# Sequence changes in a minibinder designed against serine acetyltransferase

The target is serine acetyltransferase from *Enterococcus columbae*, possibly a single domain of it.

Target sequence: MTLIQKVQLLLYKGLNNYYNRILHGIEIPLCTEIGVGLRLVHMNGIVINKDALIGENFTIFQQVTIGAVQGKAGAPIIGDNVYIGAGAKILGNIKVGNNVKIGANTVVTKDVLDGVTVVGINQIL

Starting binder sequence: PSEKEGMRVFLMWYQSFVYFYPDADVEATLLRNPKSGKLYVDVEIDEETKERLRNDPELFNFFYENFGRAFGMSEEEFRELLFR

Structure prediction before any mutation:
């Protein structure tokens, strides 16, 4: 580990969430309520709003945003056993039910019922 | 650790790993052992990144002391987790 890396490590300990957001585009606030079974696949571009509520056995890929909508209160509430494909955007004060699968690069701005698969590209369900 | 503290430590580890190895292909999961109820971590790391970490014992020890120990792992158990 180089001297530069040692200095960066010390800054990381003190500014972890903020530093990762600036340098690597990753923001998962430590206060976010996320259930056990969280599976993080591939590394960069994951952003989760601090007020999101996420259930158990949640799988999330790179470049996913779980966020609020500017000017509107609330963040997504996500159930158990949900799978979010790479690049998907889950936005606003919406409820995503249990056992939901969201396809890559899908933009979700409305409630999703339990057991539904949502895709932004035409796919046979 | 409690579920809340375990998640916090897991997220801190994941994000610090990304900081040091931003191009790594990593899959990490925080799990609960159904028999004991205790939290544990499963990690899969690409071979190139494993080799870089093997050659950086100072960084390995940082990860062990700040994350591996929090989950009750011995240093050898943590080494097996990261390098399997």

All structures and all effects on binding described here come from computation, and none has been measured.

1. R8F+T29R+L30M is predicted to be strongly damaging relative to the reference, the best design so far, which is initially the starting binder. In the reference, binder Arg8 in the first helix rests on target Leu30. In the first strand, binder Thr29 lies against target Arg39, and binder Leu30 forms backbone hydrogen bonds with target Gly37 and Leu38. The mutant cannot be placed reliably, though repulsion between the new arginine and Arg39 may contribute.

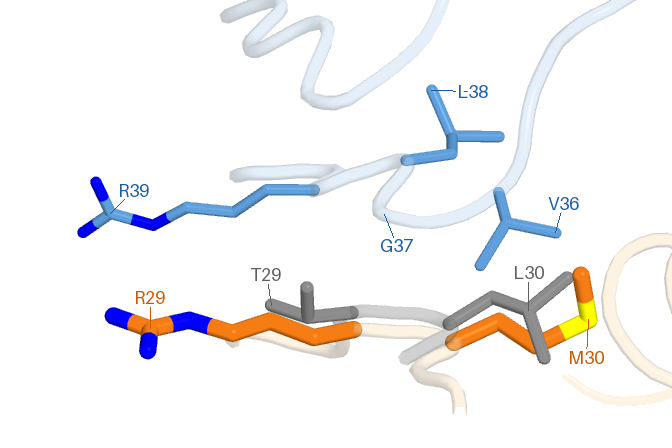
L30M and T29R near target Val36, Gly37, Leu38 and Arg39, with old side chains in gray, new ones in orange and target residues in blue. In every panel, a dashed line is a polar contact in that particular model; the description keeps to bonds found in a majority of the models.

2. V18I+T29E+F62V comes out behind in the prediction. Binder Val18 fits against target His24, Ile26 and Met43, whereas the larger isoleucine only grazes the first two. Glu29 stays against target Arg39, and position 62 gives up marginal contacts. Binder Tyr14 also loses its hydrogen bond to the target His42 backbone, suggesting a poorer fit around the first helix.

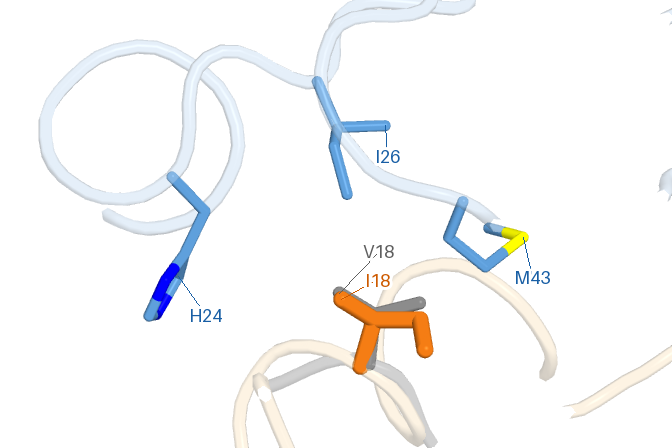
V18I with target His24, Ile26 and Met43.

3. P22L+A24F+L39V falls far behind in the prediction. In the reference, binder loop residues Pro22 and Ala24 lie against target His24 and loosely beside Met43, respectively, while binder Leu39 in the second strand meets target Val36. The mutant has no dependable pose. Removing the proline and adding bulk could distort the loop leading into the first strand.

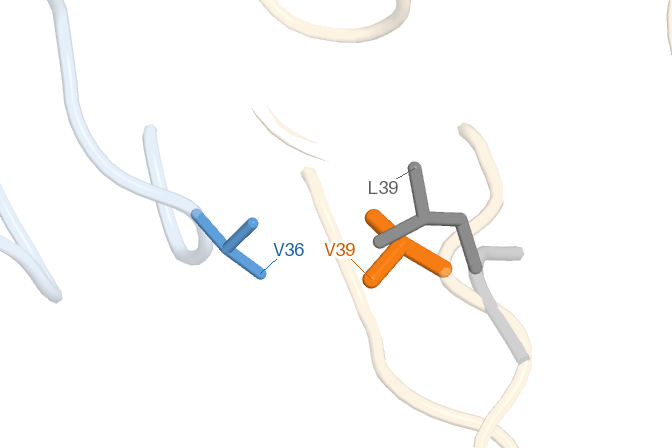
L39V near target Val36, with the mutant overlaid on the reference pose.

4. For L11E+F20L+E27Q, the prediction is severe damage. Binder Leu11 normally covers target Ile28, Glu27 forms a salt bridge with target Arg39, and Phe20 has no stable target contact. The mutant's placement is uncertain, but putting a carboxylate against hydrophobic Ile28 is a plausible cost.

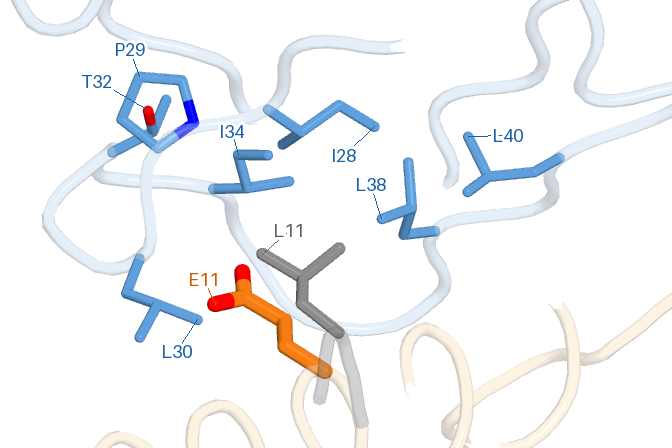
L11E among target residues including Ile28, Leu30, Ile34, Leu38 and Leu40.

5. R8A+Y19F+F20I is predicted to be damaging. It trims the binder arginine that lies on target Leu30 and removes the hydroxyl from binder Tyr19, which sits against the target's Tyr12 and Tyr19. With no trustworthy model of the mutant complex, the responsible change cannot be identified.

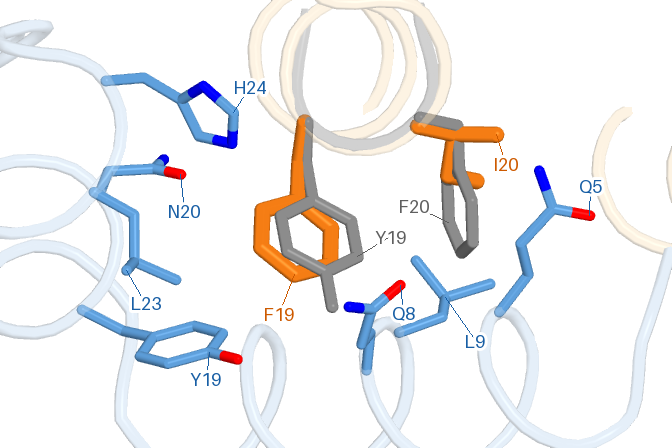
Y19F and F20I with target residues including Leu9, Tyr19, Asn20 and His24.

6. The prediction puts E3Q+R8E+D56S behind the reference. Binder Glu3 touches target Val36 and lies near the like-charged Glu56, so neutralizing it could in principle help. However, the mutant also reverses the charge at binder position 8, beside target Leu30, and replaces Asp56, which has no lasting target contact. No reliable pose emerges to separate these effects.

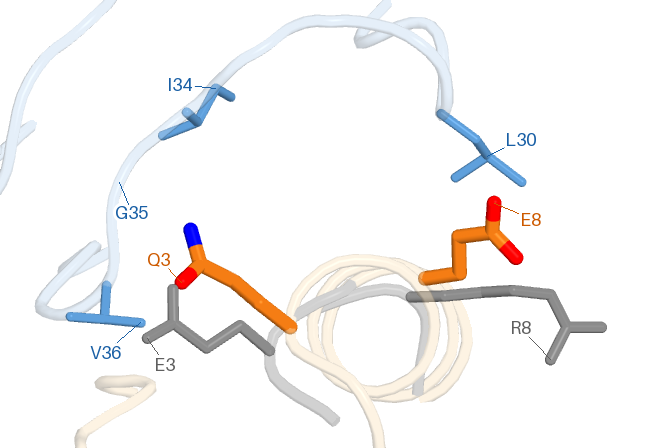
E3Q and R8E near target Leu30, Ile34, Gly35 and Val36.

7. E27D+E58Q+F62Q is damaging in the prediction. The shorter binder Asp27 keeps the salt bridge to target Arg39 but no longer lies along Arg39 and Val41, and position 58 loses target Met1. The binder shifts and gains a salt bridge from its Lys4 to target Glu33, while its Phe10 leaves target Leu38 and Leu40. The added ion pair apparently does not make up for the lost hydrophobic contact.

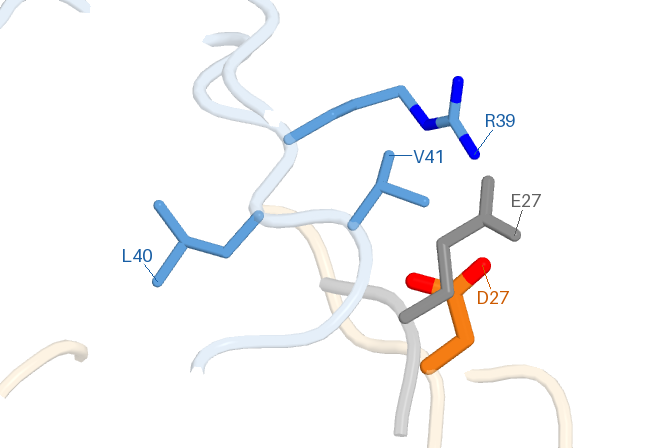
E27D with target Arg39, Leu40 and Val41.

8. Q15L+T29E+F62Q comes out well behind in the prediction. In the reference, binder Gln15 rests on target Ile28 and hydrogen-bonds to its backbone, an interaction that a leucine side chain cannot make. This loss is a reasonable suspect, but the mutant's pose is unresolved, and positions 29 and 62 also changed in unfavorable mutant 2.

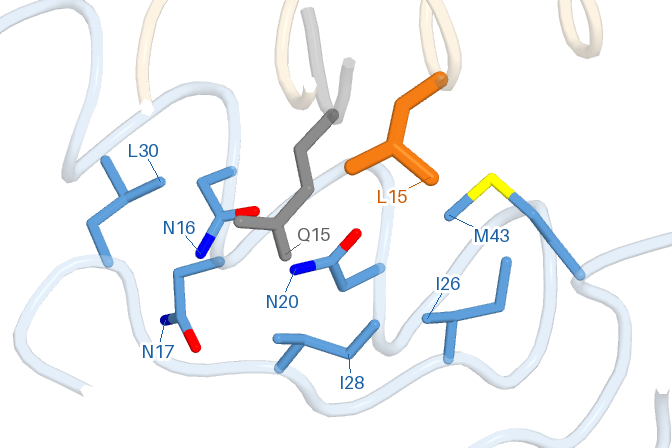
Q15L with target residues including Asn20, Ile26 and Ile28.

9. M7E+E27Q+L30I is predicted to be highly damaging. Binder Met7 lies on target Ile34 and Leu38, a nonpolar patch ill suited to glutamate. The other changes remove the charge facing target Arg39 and put a branched side chain where the binder strand pairs with target Gly37 and Leu38. These remain possible causes only, since the mutant has no convincing pose.

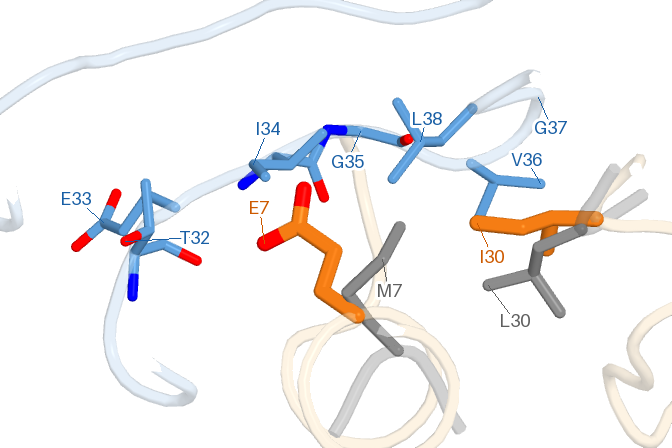
M7E and L30I near target residues including Ile34, Val36 and Leu38, with the mutant overlaid on the reference pose.

10. Y19K+V26M+L30F is predicted to be advantageous and becomes the reference. Binder Phe30 keeps the backbone bonds to target Gly37 and Leu38 and adds contact with Val36, which binder Leu39 largely relinquishes. Met26 preserves valine's backbone bond to target His42 and its contact with Met43. Lys19 leaves the target tyrosines and only brushes Asn17. Aromatic cover for Val36 may explain the gain, although no change is tested alone.

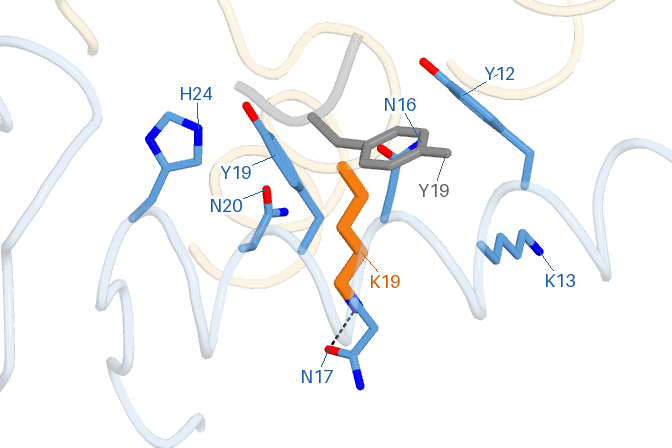
Y19K with target residues including Tyr12, Asn17 and Tyr19.

11. F10E+T29N+L39I lands far behind the new reference in the prediction. Binder Phe10 covers target Leu38 and Leu40, whereas glutamate scarcely reaches Leu38. Asn29 trades contact with target Arg39 for a hydrogen bond to the Gly37 backbone, and Ile39 has no stable target contact. The pose moves, and binder Met7 also loses target Leu38. Disruption of this hydrophobic cluster is the likeliest cause.

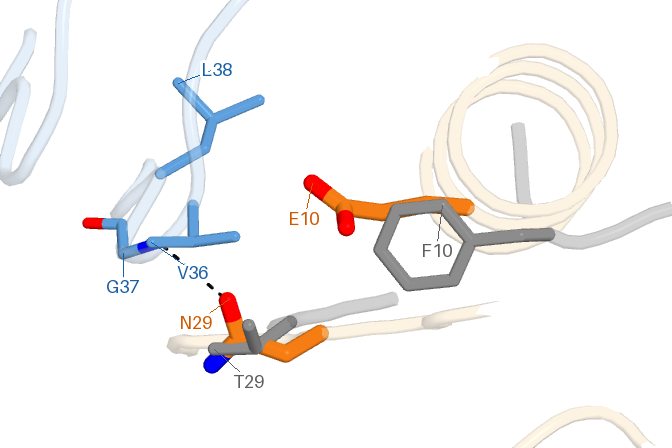
T29N and F10E near target Val36, Gly37 and Leu38, with the reference overlaid on the mutant pose.

12. Y14I+V18A+R32K comes out ahead in the prediction and is carried forward. Binder Ile14 retains contact with target Leu40 and Met43 without tyrosine's hydrogen bond to the His42 backbone, so that bond appears dispensable. Ala18 keeps only slight contact with target Ile26, while Lys32 settles against Val36. Smaller side chains may let the helix reseat, as the pose shifts and binder Leu11 reaches target Leu30.

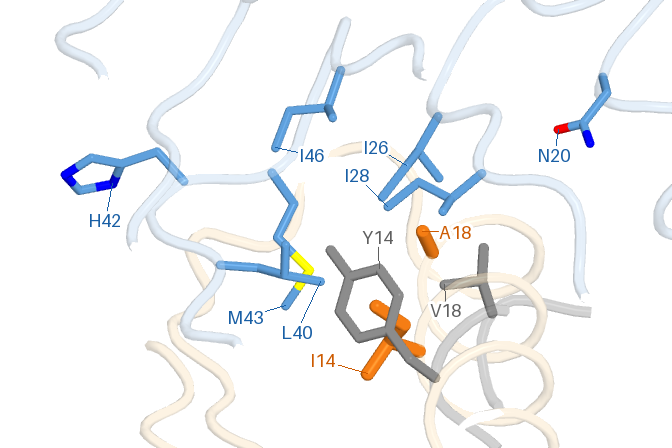
Y14I and V18A with target residues including Ile26, Leu40, His42 and Met43.

13. A large penalty is predicted for M7I+Q15N+D25E. Binder Ile7 keeps target Leu38 but misses Ile34. Asn15 still hydrogen-bonds to the target Ile28 backbone but lacks glutamine's nonpolar contact with Ile26 and Ile28. Glu25 loses the hydrogen bond that aspartate makes to target His42. Each change is chemically conservative, which suggests that side-chain length matters at one or more of these sites.

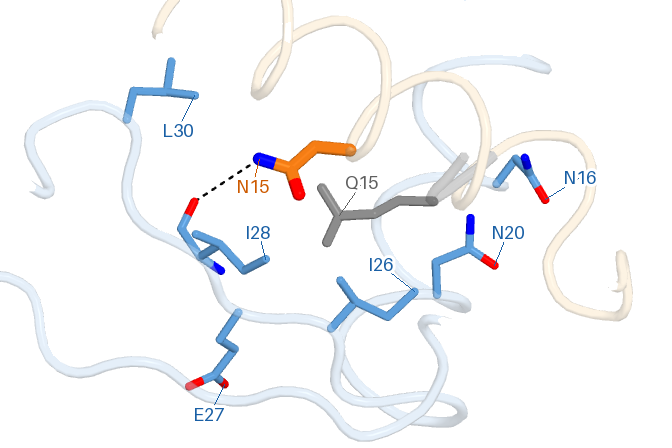
Q15N with target residues including Asn20, Ile26 and Ile28.

14. P1M+N66Q+F67L is advantageous in the prediction and replaces the reference. Neither the binder's first residue nor positions 66 and 67 in its third helix hold a stable target contact, before or after. The pose shifts, and binder Leu11 loses target Leu30. The contacts do not explain the gain, which might arise within the binder's own fold.

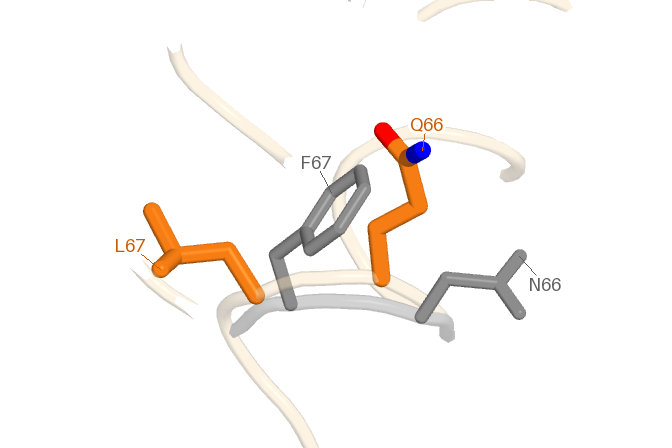
N66Q and F67L, with the reference overlaid on the mutant pose and no target residue near enough to be drawn.

15. A18I+K19R+E27I is predicted to be tolerated, with essentially no net effect, and the reference is retained. Binder Ile18 gains contact with target Ile26 and Met43, but Arg19 brings its charge near target Arg21, against which lysine now rests. Ile27 gives up the salt bridge yet lies against target Arg39 and Val41. Gains and losses may cancel, and the salt bridge seems replaceable in this setting.

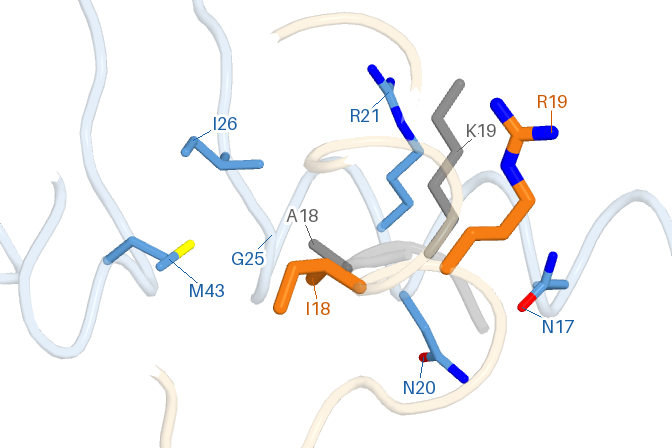
K19R and A18I with target residues including Arg21, Ile26 and Met43.

16. D25S+A28G+K32Q trails the reference by a wide margin in the prediction. Binder Ser25 still hydrogen-bonds to target His42, Gly28 keeps the backbone bond to Leu40, and Gln32 makes firmer contact with Val36. The contacts thus offer little explanation. Glycine's flexibility may destabilize the binder strand that pairs with the target.

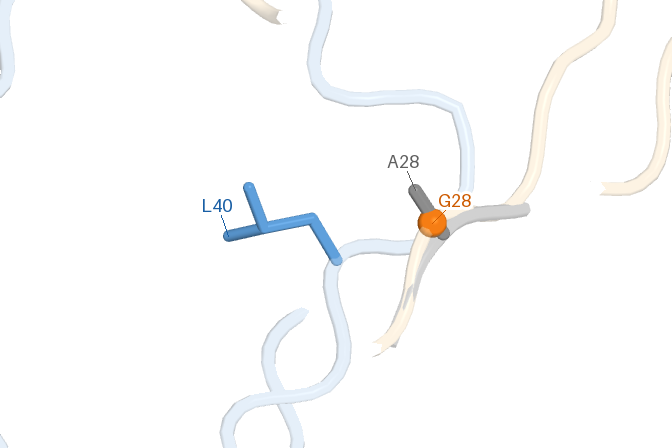
A28G beside target Leu40, with the reference overlaid on the mutant pose.

17. E3R+A28S+L31I is predicted to be very damaging. Arginine at binder position 3 might complement target Glu56, but no reliable pose supports this. Ile31 replaces a residue only loosely touching target Val36, and Ser28 adds a hydroxyl where the binder strand pairs with target Leu40. Together with mutant 16, this suggests, without isolating it, a preference for Ala28.

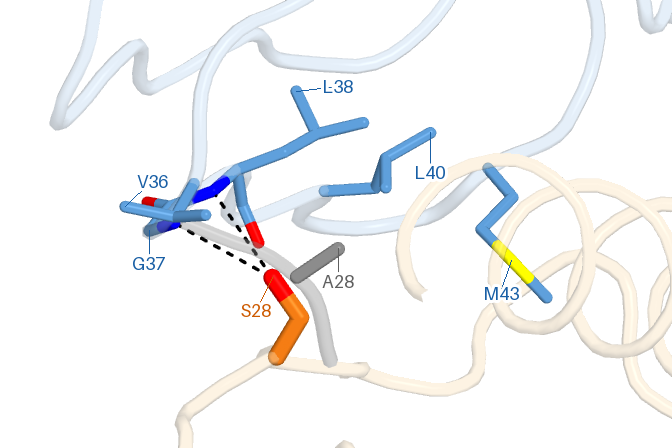
A28S with target residues including Leu38, Leu40 and Met43.

18. R8Q+P22E+D25R comes out behind in the prediction. Binder Gln8 stays on target Leu30 and adds a hydrogen bond to its backbone, while Arg25 both hydrogen-bonds to and rests on target His42. Glu22 loses proline's contact with target Asn20 and only skims Asn44. That loss, or a less rigid loop, may outweigh the added contacts.

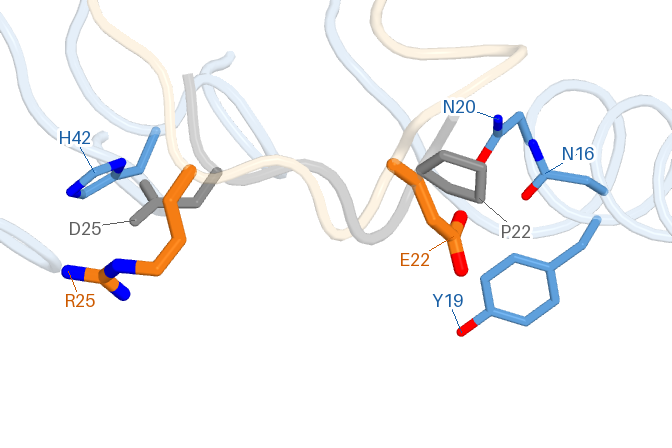
P22E and D25R with target Asn16, Tyr19, Asn20 and His42.

19. I14L+K19L+P22G is predicted to be damaging. Binder Leu14 adds target Ile26 to its contacts, and Leu19 adds Asn17. However, Gly22 leaves target Asn20, and binder Gln15 no longer rests on target Ile28. As in mutants 3 and 18, the proline is replaced, consistent with a role in shaping the loop.

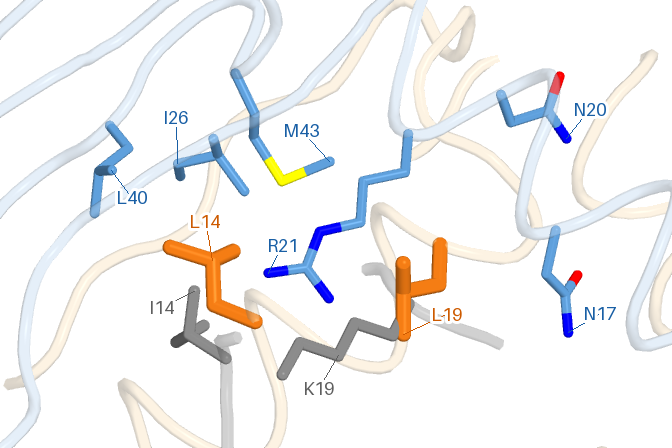
K19L and I14L with target residues including Asn17, Arg21, Ile26, Leu40 and Met43.

The best design overall is mutant 14, which carries P1M+Y14I+V18A+Y19K+V26M+L30F+R32K+N66Q+F67L. It comes out far ahead of the starting binder in the prediction, and its interface is modelled with confidence.

Final binder sequence: MSEKEGMRVFLMWIQSFAKFYPDADMEATFLKNPKSGKLYVDVEIDEETKERLRNDPELFNFFYEQLGRAFGMSEEEFRELLFR

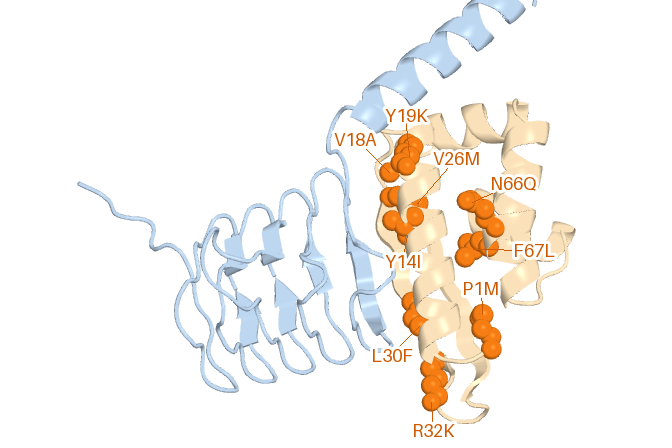
The final complex, with the target in pale blue, the binder in pale orange and side chains that differ from the start as orange spheres.

The predictions favor a binder that pairs a strand with the target and covers the adjacent hydrophobic surface with a helix. Because changes come in groups, individual preferences are inferred. In the strand, binder Met26, Ala28 and Phe30 form backbone bonds with target His42, Leu40, and Gly37 and Leu38, respectively. Methionine also covers target Met43, and phenylalanine covers Val36. Binder position 27 appears to need a side chain that reaches target Arg39 and Val41, whether glutamate or isoleucine, with Thr29 also beside Arg39.

In the helix, the favored binder residues are nonpolar: Met7 against target Ile34 and Leu38, Phe10 against Leu38 and Leu40, Leu11 against Ile28, and Ile14 against Leu40 and Met43. Binder Arg8 and Met12 flank target Leu30, and Gln15 combines nonpolar contact with a hydrogen bond to the target Ile28 backbone. The binder loop is best left with Pro22 and with Asp25, which hydrogen-bonds to target His42.

The predictions disfavor mutants with glutamate at binder position 7, 10 or 11, a replacement for Gln15 or Pro22, or glycine or serine at position 28. Added peripheral contacts do not by themselves predict better binding.